The target was YhbS, a bacterial protein predicted to be an N-acetyltransferase.

Target sequence: MSYQLRPHTDADLPAMLACIRAAFAQYQGLLDPPSSAEQKTLEHVRAELRDAEALVAEQDGSLVGCVFLHRRAESVYIDRLSVLPSHRGLGIGDALLRALEKRARGQGARGLSLSVRLALEAQQDYYRRRGFAHASFGTHAGYAQPTYRNMFKPLTLASAQHEEAL

The binder was a nanobody (VHH) of 118 residues, starting from: QGQLVESGGGLVQPGGSLRLSCADAGIFLAYRSVAWYRQAPGKERELVARISDVGSINYADFVKGRFTISRDNAKSTLYLQMNSLKPEDTAMYYCARLDPNEDFAPYWGQGTRVTVSA

The predicted pose of the binder on its target:
């Protein structure tokens, strides 16, 4: 294994923003409403992380993936799961999700939640294969029909906890 | 955990004006999706106006032309200028910071009362 997972630091923010933009560039022109990701700045990322957490994946001193975690009353909401296009197919996305799930269990969360655009069927399938199921539809302001779905994965307490350095 | 604090409510005659403010007492408003909601007695809380994290503004149909939402990112402060007030605008007004997905539970303020009566 040539990559490591860790909590983010303030020094990571520029690389995290670049990683998010690179990972989501493939959806340019495919979303309605368009993604606002290209309009986000370091100030936006810093503001979001004041009350959220991020995990990063690092390989050879470079950030190659990240994911944001937002605590809710009984769940952890996943946002911005991103892997550099050059590093896809190496299991980094799954490793980030597994680390996030372990952290959520340690916090007593009963499940993981996320939102995914209805237009992005491959992304919906990715999460379905990993135990997320449809929970509800959502609609962006100004739209008459649903534009995304919320998905939920229940977490059951394991009979034994696996410790992992993070 | 901080909270949002609304101010500027009060009693006003029909046709009058009020300016509501929302201060960040530990909840960071700058560069986030923010909104004003209101709740009249016996009714559900309803959206009045919203500014997205990237600056797009939306108003409820009933308030267009009379109310103006604005934000000062440097001061982390949200405003609602209310003109041409009508008795049906009587309500508690709440400031909110919206979740990144905007459909999840907002961070709410305590509310400020607006009463419009002759």
């Amino acid at each position: 294994m040539s990559y490591q997972l860790r909590p983010h630091t303030d020094a990571d923010l520029p690389a995290m923003l670049a990683c998010i933009r690179a990972a989501f560039a493939q959806y340019q022109g495919l979303l309605d409403p368009p993604s606002s990701a290209e309009q986000k700045t370091l100030e936006h990322v810093r503001a979001e992380l004041r009350d959220a957490e991020a995990l990063v994946a690092e390989q050879d001193g470079s950030l190659v993936g990240c994911v944001f975690l937002h605590r809710r009353a009984e769940s952890v909401y996943i946002d911005r799961l991103s892997v550099l296009p050059s590093h896809r197919g190496l299991g980094i996305g799954d490793a980030l999700l597994r680390a996030l799930e372990k952290r959520a269990r340690g916090q007593g969360a009963r499940g993981l939640s996320l939102s995914v655009r209805l237009a992005l069927e491959a992304q919906q399938d990715y999460y379905r294969r990993r135990g997320f199921a449809h929970a509800s539809f959502g609609t962006h302001a100004g739209y008459a029909q649903p534009t995304y779905r919320n998905m939920f994965k229940p977490l059951t307490l394991a009979s034994a906890q696996h410790e992992e350095a993070l | 955990q901080g909270q949002l604090v609304e101010s500027g409510g009060g009693l006003v005659q029909p046709g009058g004006s009020l300016r509501l403010s929302c201060a960040d007492a530990g909840i960071f408003l700058a560069y986030r999706s923010v909104a004003w909601y209101r709740q009249a007695p016996g009714k559900e809380r309803e959206l009045v106006a919203r500014i997205s994290d990237v600056g797009s503004i939306n108003y409820a149909d009933f308030v267009k032309g009379r109310f103006t939402i604005s934000r000062d990112n440097a001061k982390s402060t949200l405003y609602l200028q209310m003109n041409s007030l009508k008795p049906e605008d009587t309500a508690m007004y709440y400031c909110a910071r919206l979740d990144p997905n905007e459909d999840f539970a907002p961070y709410w303020g305590q509310g400020t009362r607006v009463t419009v009566s002759a």

The site on the target spanned helices (including S36, K40, H44 and D51), strands (including H70, Y77, D79, R117 and Y148) and loops (including R72, R80, H140 and A141). All structures and outcomes here were computed, and none was confirmed by experiment. Each trial mutated the best design so far, called the reference, and was compared with it.

Trial 1, V54H in CDR2, came out behind in the prediction. Neither the starting design nor this variant could be placed reliably on the target, so no contact explained the result.

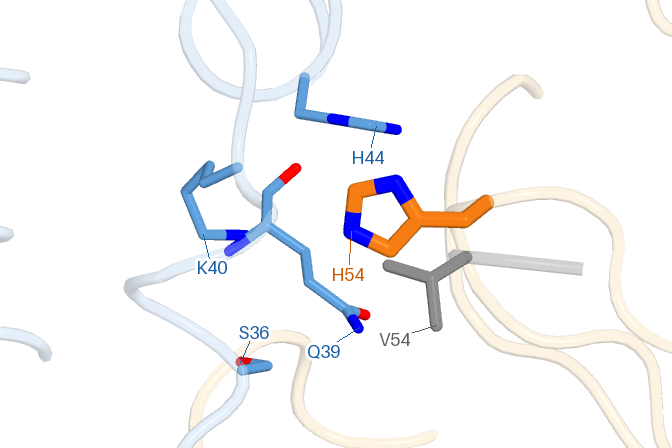
V54H with target S36, Q39, K40 and H44, showing the old side chain in gray, the new one in orange and target residues in blue. In every panel, a dashed line is a polar contact in that particular model; the text goes by what most predictions agree on, which may be fewer bonds.

Trial 2, P100A + N101S in CDR3, came out ahead and became the reference. A credible pose appeared, with A100 against target H70 and Y77, and S101 also touching that tyrosine. Removing proline may have freed the loop's backbone, though the two mutations were not tested separately.

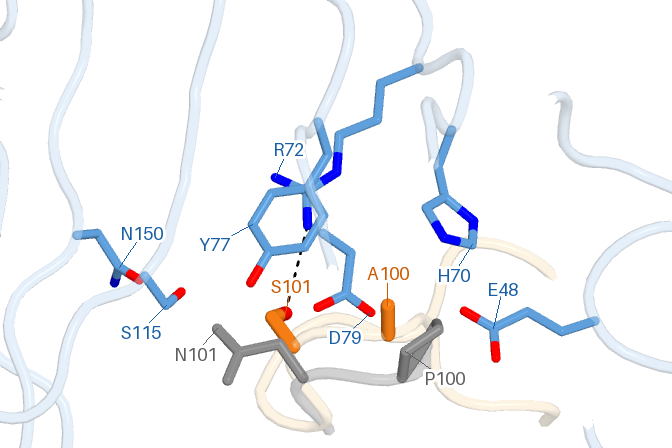
P100A + N101S with target H70, Y77 and D79.

In trial 3, P106L put the design far ahead and was carried forward. The CDR3 proline had made no lasting contact, whereas leucine lay against target H70 and Y77 and hydrogen-bonded through its backbone to target R72. Leucine offers both a larger nonpolar surface and the backbone NH that proline lacks, which probably suited this aromatic patch. Binder D99 and E102 also gained contacts.

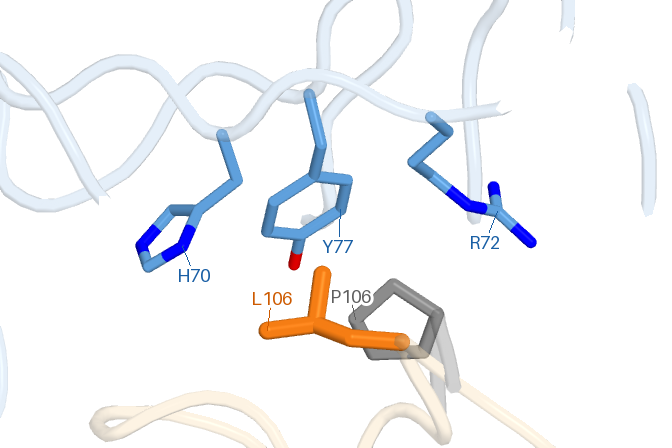
P106L with target H70, R72 and Y77, the old binder laid onto the new pose.

Trial 4, R50K in CDR2, fell behind the reference. Arginine had rested on target A141, which lysine only grazed. Since the charge was unchanged, arginine's reach and flat end group were the likely advantage.

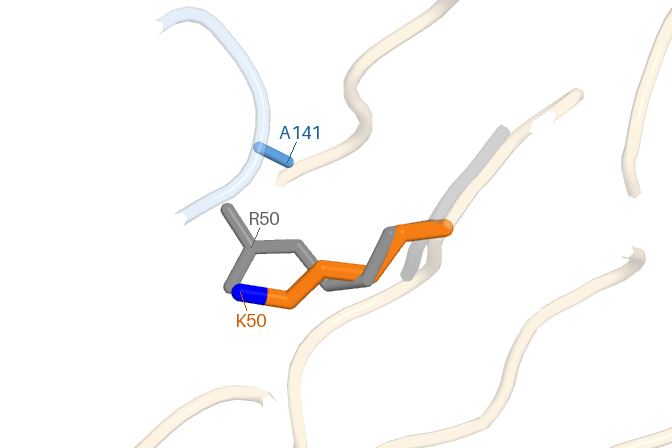
R50K with target A141.

Trial 5, F28P + D103S, landed far behind, and the pose became unreliable. In CDR1, F28 had touched target A47 and R50. In CDR3, D103 had lain against target H140 and hydrogen-bonded to the backbone of target A141. Either the rigid proline or the shorter serine could have been responsible.

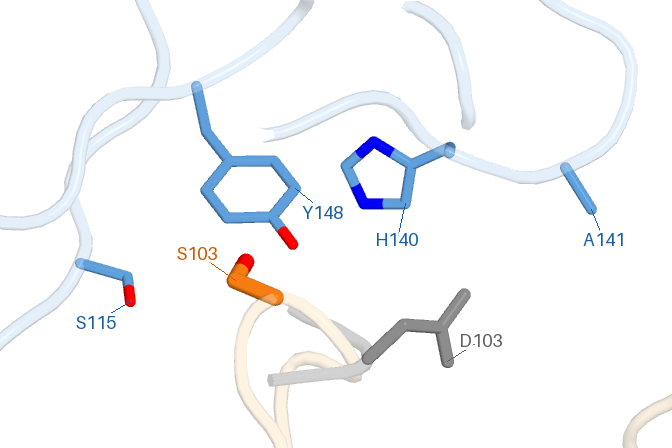
D103S with target S115, H140, A141 and Y148.

With F28S + D99A, trial 6 moved ahead, and both mutations were kept. S28 exchanged the phenylalanine's contacts for a hydrogen bond from its backbone to target D51. A99 gave up a hydrogen bond to target Y77 but still touched the ring, and no longer placed a negative charge beside target D79. Relief of that repulsion was a plausible contributor, although it was not isolated.

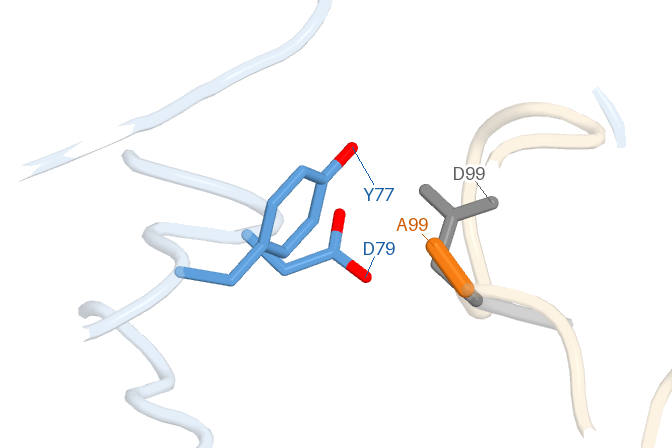
D99A with target Y77 and D79.

Trial 7, D53E + D103M, came out far behind. In CDR2, E53 kept the salt bridge to target K40 but brought its charge near target E48. M103 spread over the target from S115 to R117, yet lacked aspartate's hydrogen bond to the target A141 backbone. Binder A100 and S101 also lost their bonds to target D79, so added surface apparently did not make up for polar pairing.

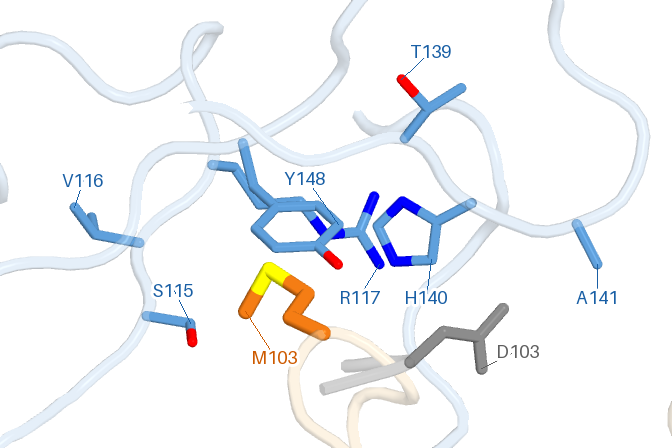
D103M with target S115, R117, H140, A141 and Y148.

The prediction placed trial 8, A99F + A100V, far behind. Both larger side chains met target H70 and Y77, but the hydrogen bonds that the A100 backbone had by then formed with target S36, K40 and D79 disappeared. The extra bulk may have unseated the loop.

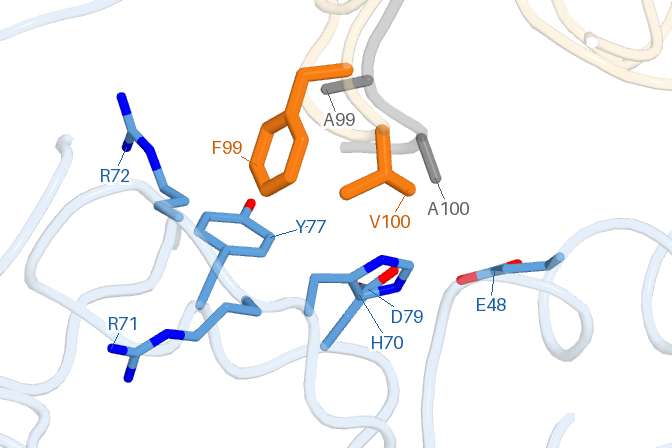
A99F + A100V with target H70, R72, Y77 and D79, the old binder laid onto the new pose.

Trial 9, A99V + A100Y, finished behind. V99 touched target Y77 as alanine had, while Y100 leaned on target K40 and R80 in place of the former backbone bonds. This again suggested that the loop fitted best with small residues here.

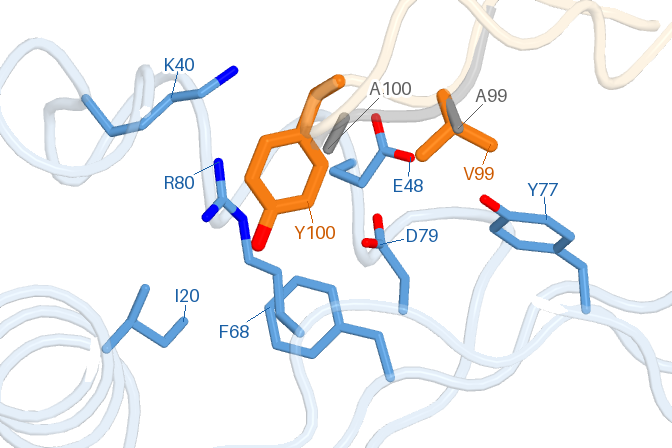
A99V + A100Y with target K40, Y77, D79 and R80.

In trial 10, F104R came out about level and was not kept. Like phenylalanine, arginine at this CDR3 position lay against target Y77 and N150 and bonded through its backbone to target Y148. It added a salt bridge to target E164 but sat near the positive target R72, effects that may have cancelled.

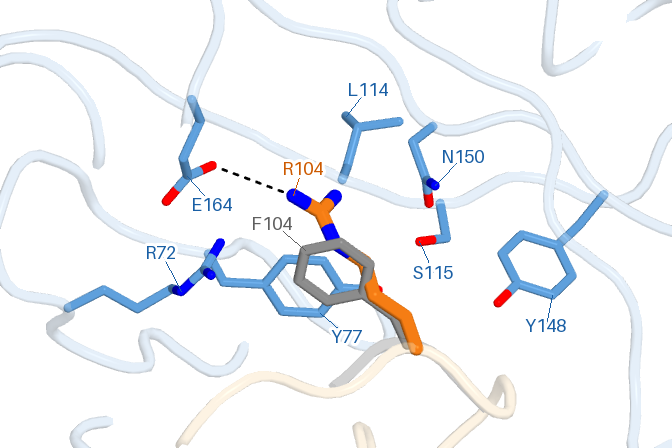
F104R with target R72, Y77, Y148, N150 and E164.

Trial 11, N58L + A100T, ended up behind. In CDR2, L58 extended the contact with target A141 to G142. T100 hydrogen-bonded to target E48 and D79, but its backbone no longer engaged target S36 and K40. Those losses may have outweighed the gains, though the leucine could also have contributed.

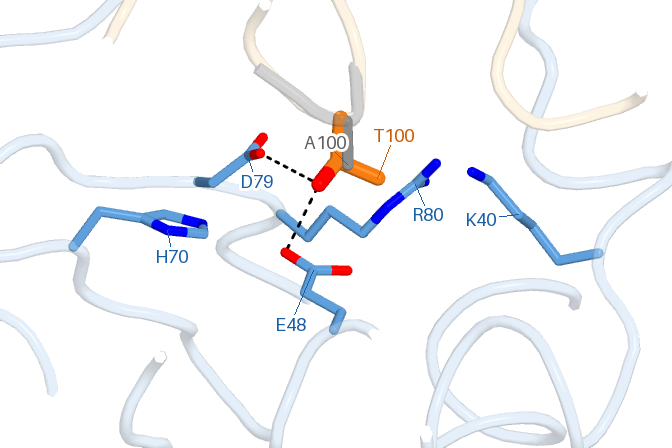
A100T with target K40, E48, D79 and R80.

D53Q + D103T left trial 12 far behind. Q53 reduced the salt bridge with target K40 to a hydrogen bond, and T103 bonded to target S115 instead of the target A141 backbone. Every replacement of binder D103 had fared badly, which suggested a need for aspartate, but each had come with a second mutation.

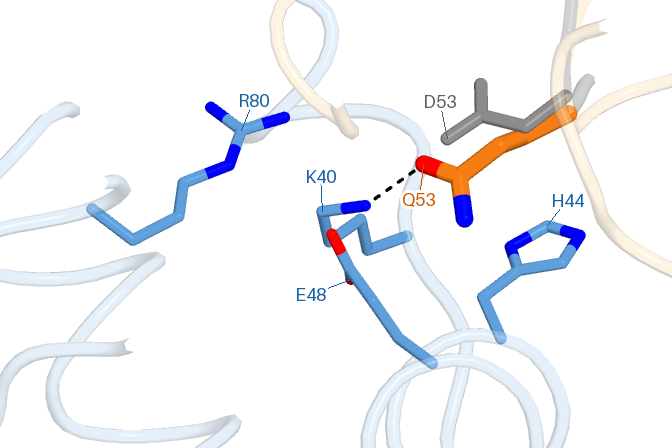
D53Q with target K40, H44, E48 and R80.

Trial 13, D53Y, came out ahead and became the reference. Tyrosine gave up the salt bridge to target K40, but settled against target S36, K40 and H44 and hydrogen-bonded to target S36 and R80. A ring with a polar tip seemed to suit this spot better than a negative charge.

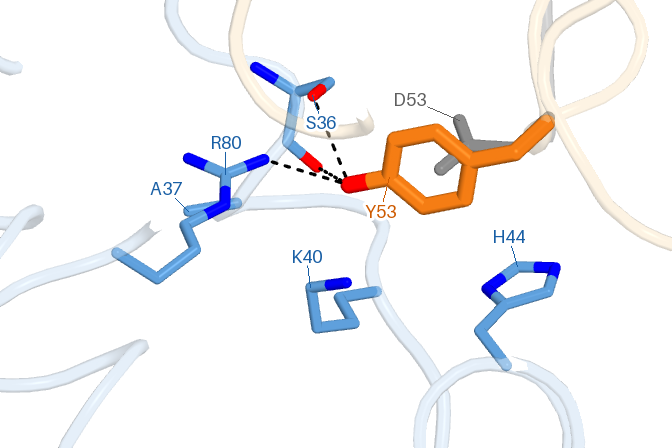
D53Y with target S36, K40, H44 and R80.

In trial 14, S101Y dropped behind. Serine had hydrogen-bonded to target D79, whereas tyrosine reached toward target I20, A37 and K40. The pose moved and binder Y53 lost its bonds to target S36 and H44, as though the two tyrosines were competing for room.

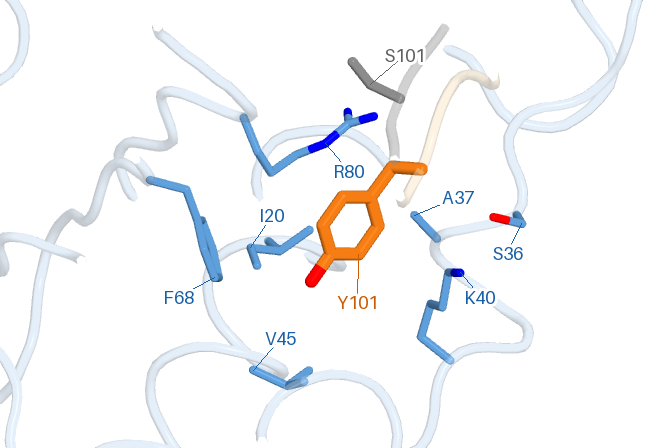
S101Y with target I20, S36, A37, K40 and R80.

Trial 15, Y53F + S101A, fell far behind in the prediction. Each mutation removed a hydroxyl. Both side chains still touched the target, but F53 lacked the hydrogen bonds to target S36 and R80, and A101 lacked the bond to target D79. The hydroxyls probably mattered, though their shares could not be separated.

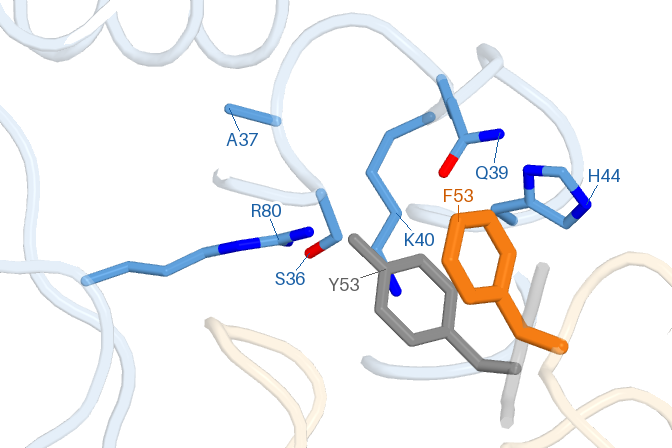
Y53F with target S36, Q39, K40, H44 and R80.

F104W sent trial 16 far behind. Phenylalanine had fitted among target R72, Y77 and N150, but tryptophan yielded no dependable pose. Because the long, flexible arginine had been tolerated, the wide, rigid ring system was the likelier problem.

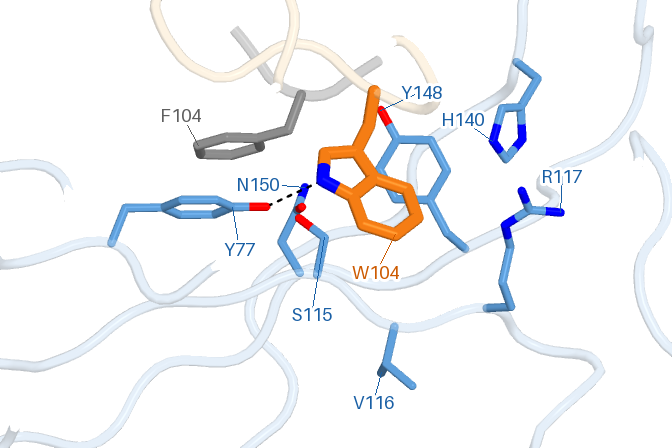
F104W with target Y77, Y148 and N150.

Trial 17, R50D + Y107F, came out far behind. D50 scarcely reached target A141, echoing the earlier lysine. In CDR3, F107 stayed against target R72 but could not hydrogen-bond to the backbone of target R71. The binder shifted and its Y53 lost the bonds to target S36, so local losses appeared to spread across the interface.

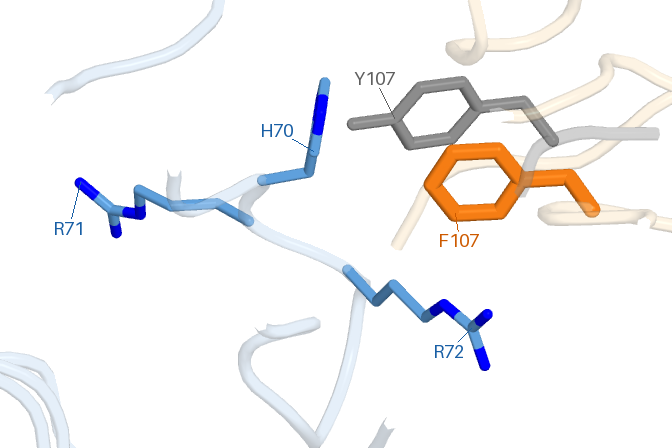
Y107F with target H70, R71 and R72.

Trial 18, S101T + E102Q, finished behind the reference. T101 kept the hydrogen bond to target D79 but lost contact with target R80. Q102 made a neutral hydrogen bond to target R117 where glutamate had formed a salt bridge. Either change could have accounted for the drop.

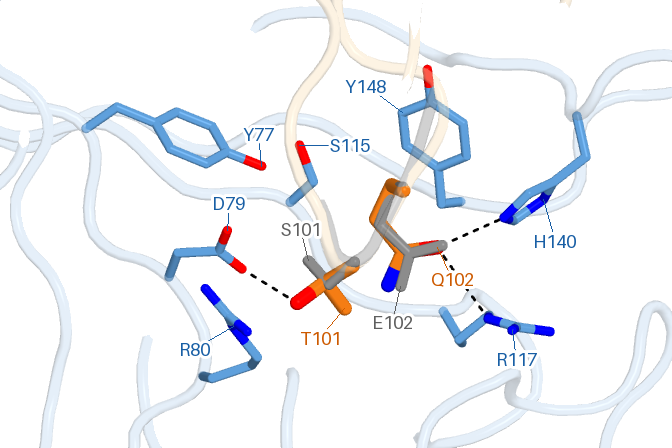
S101T + E102Q with target D79, R80, R117 and H140.

The best design was that of trial 13, which carried F28S + D53Y + D99A + P100A + N101S + P106L. It came out far ahead of the start, with a confidently predicted interface.

Final sequence: QGQLVESGGGLVQPGGSLRLSCADAGISLAYRSVAWYRQAPGKERELVARISYVGSINYADFVKGRFTISRDNAKSTLYLQMNSLKPEDTAMYYCARLAASEDFALYWGQGTRVTVSA

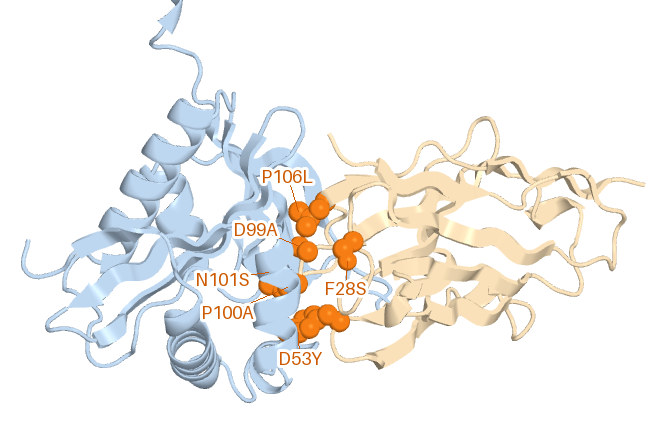
The whole final complex, with the target in pale blue, the binder in pale orange and side chains that differ from the start as orange spheres.

The predictions favored an interface carried mainly by the binder's CDR3. It did best with small residues at 99 to 101, where A100 and S101 hydrogen-bonded to target D79, followed by acidic E102 and D103 facing target R117 and the H140 to A141 loop. Binder F104 and L106 covered the area around target Y77, and binder Y107 bonded to the target R71 backbone. In CDR2, the favored residues were tyrosine at 53, near target S36, K40 and H44, and arginine at 50, on target A141. Binder R32 and R97 formed salt bridges with target D51 but were never varied.

The predictions disfavored proline at binder position 106, tryptophan at 104, tyrosine at 101 and a shorter side chain at 50. Less directly, paired mutations argued against proline at 100, an acid at 99, bulk at 99 and 100, removing the hydroxyls at 53, 101 and 107, and neutralizing 102 or 103.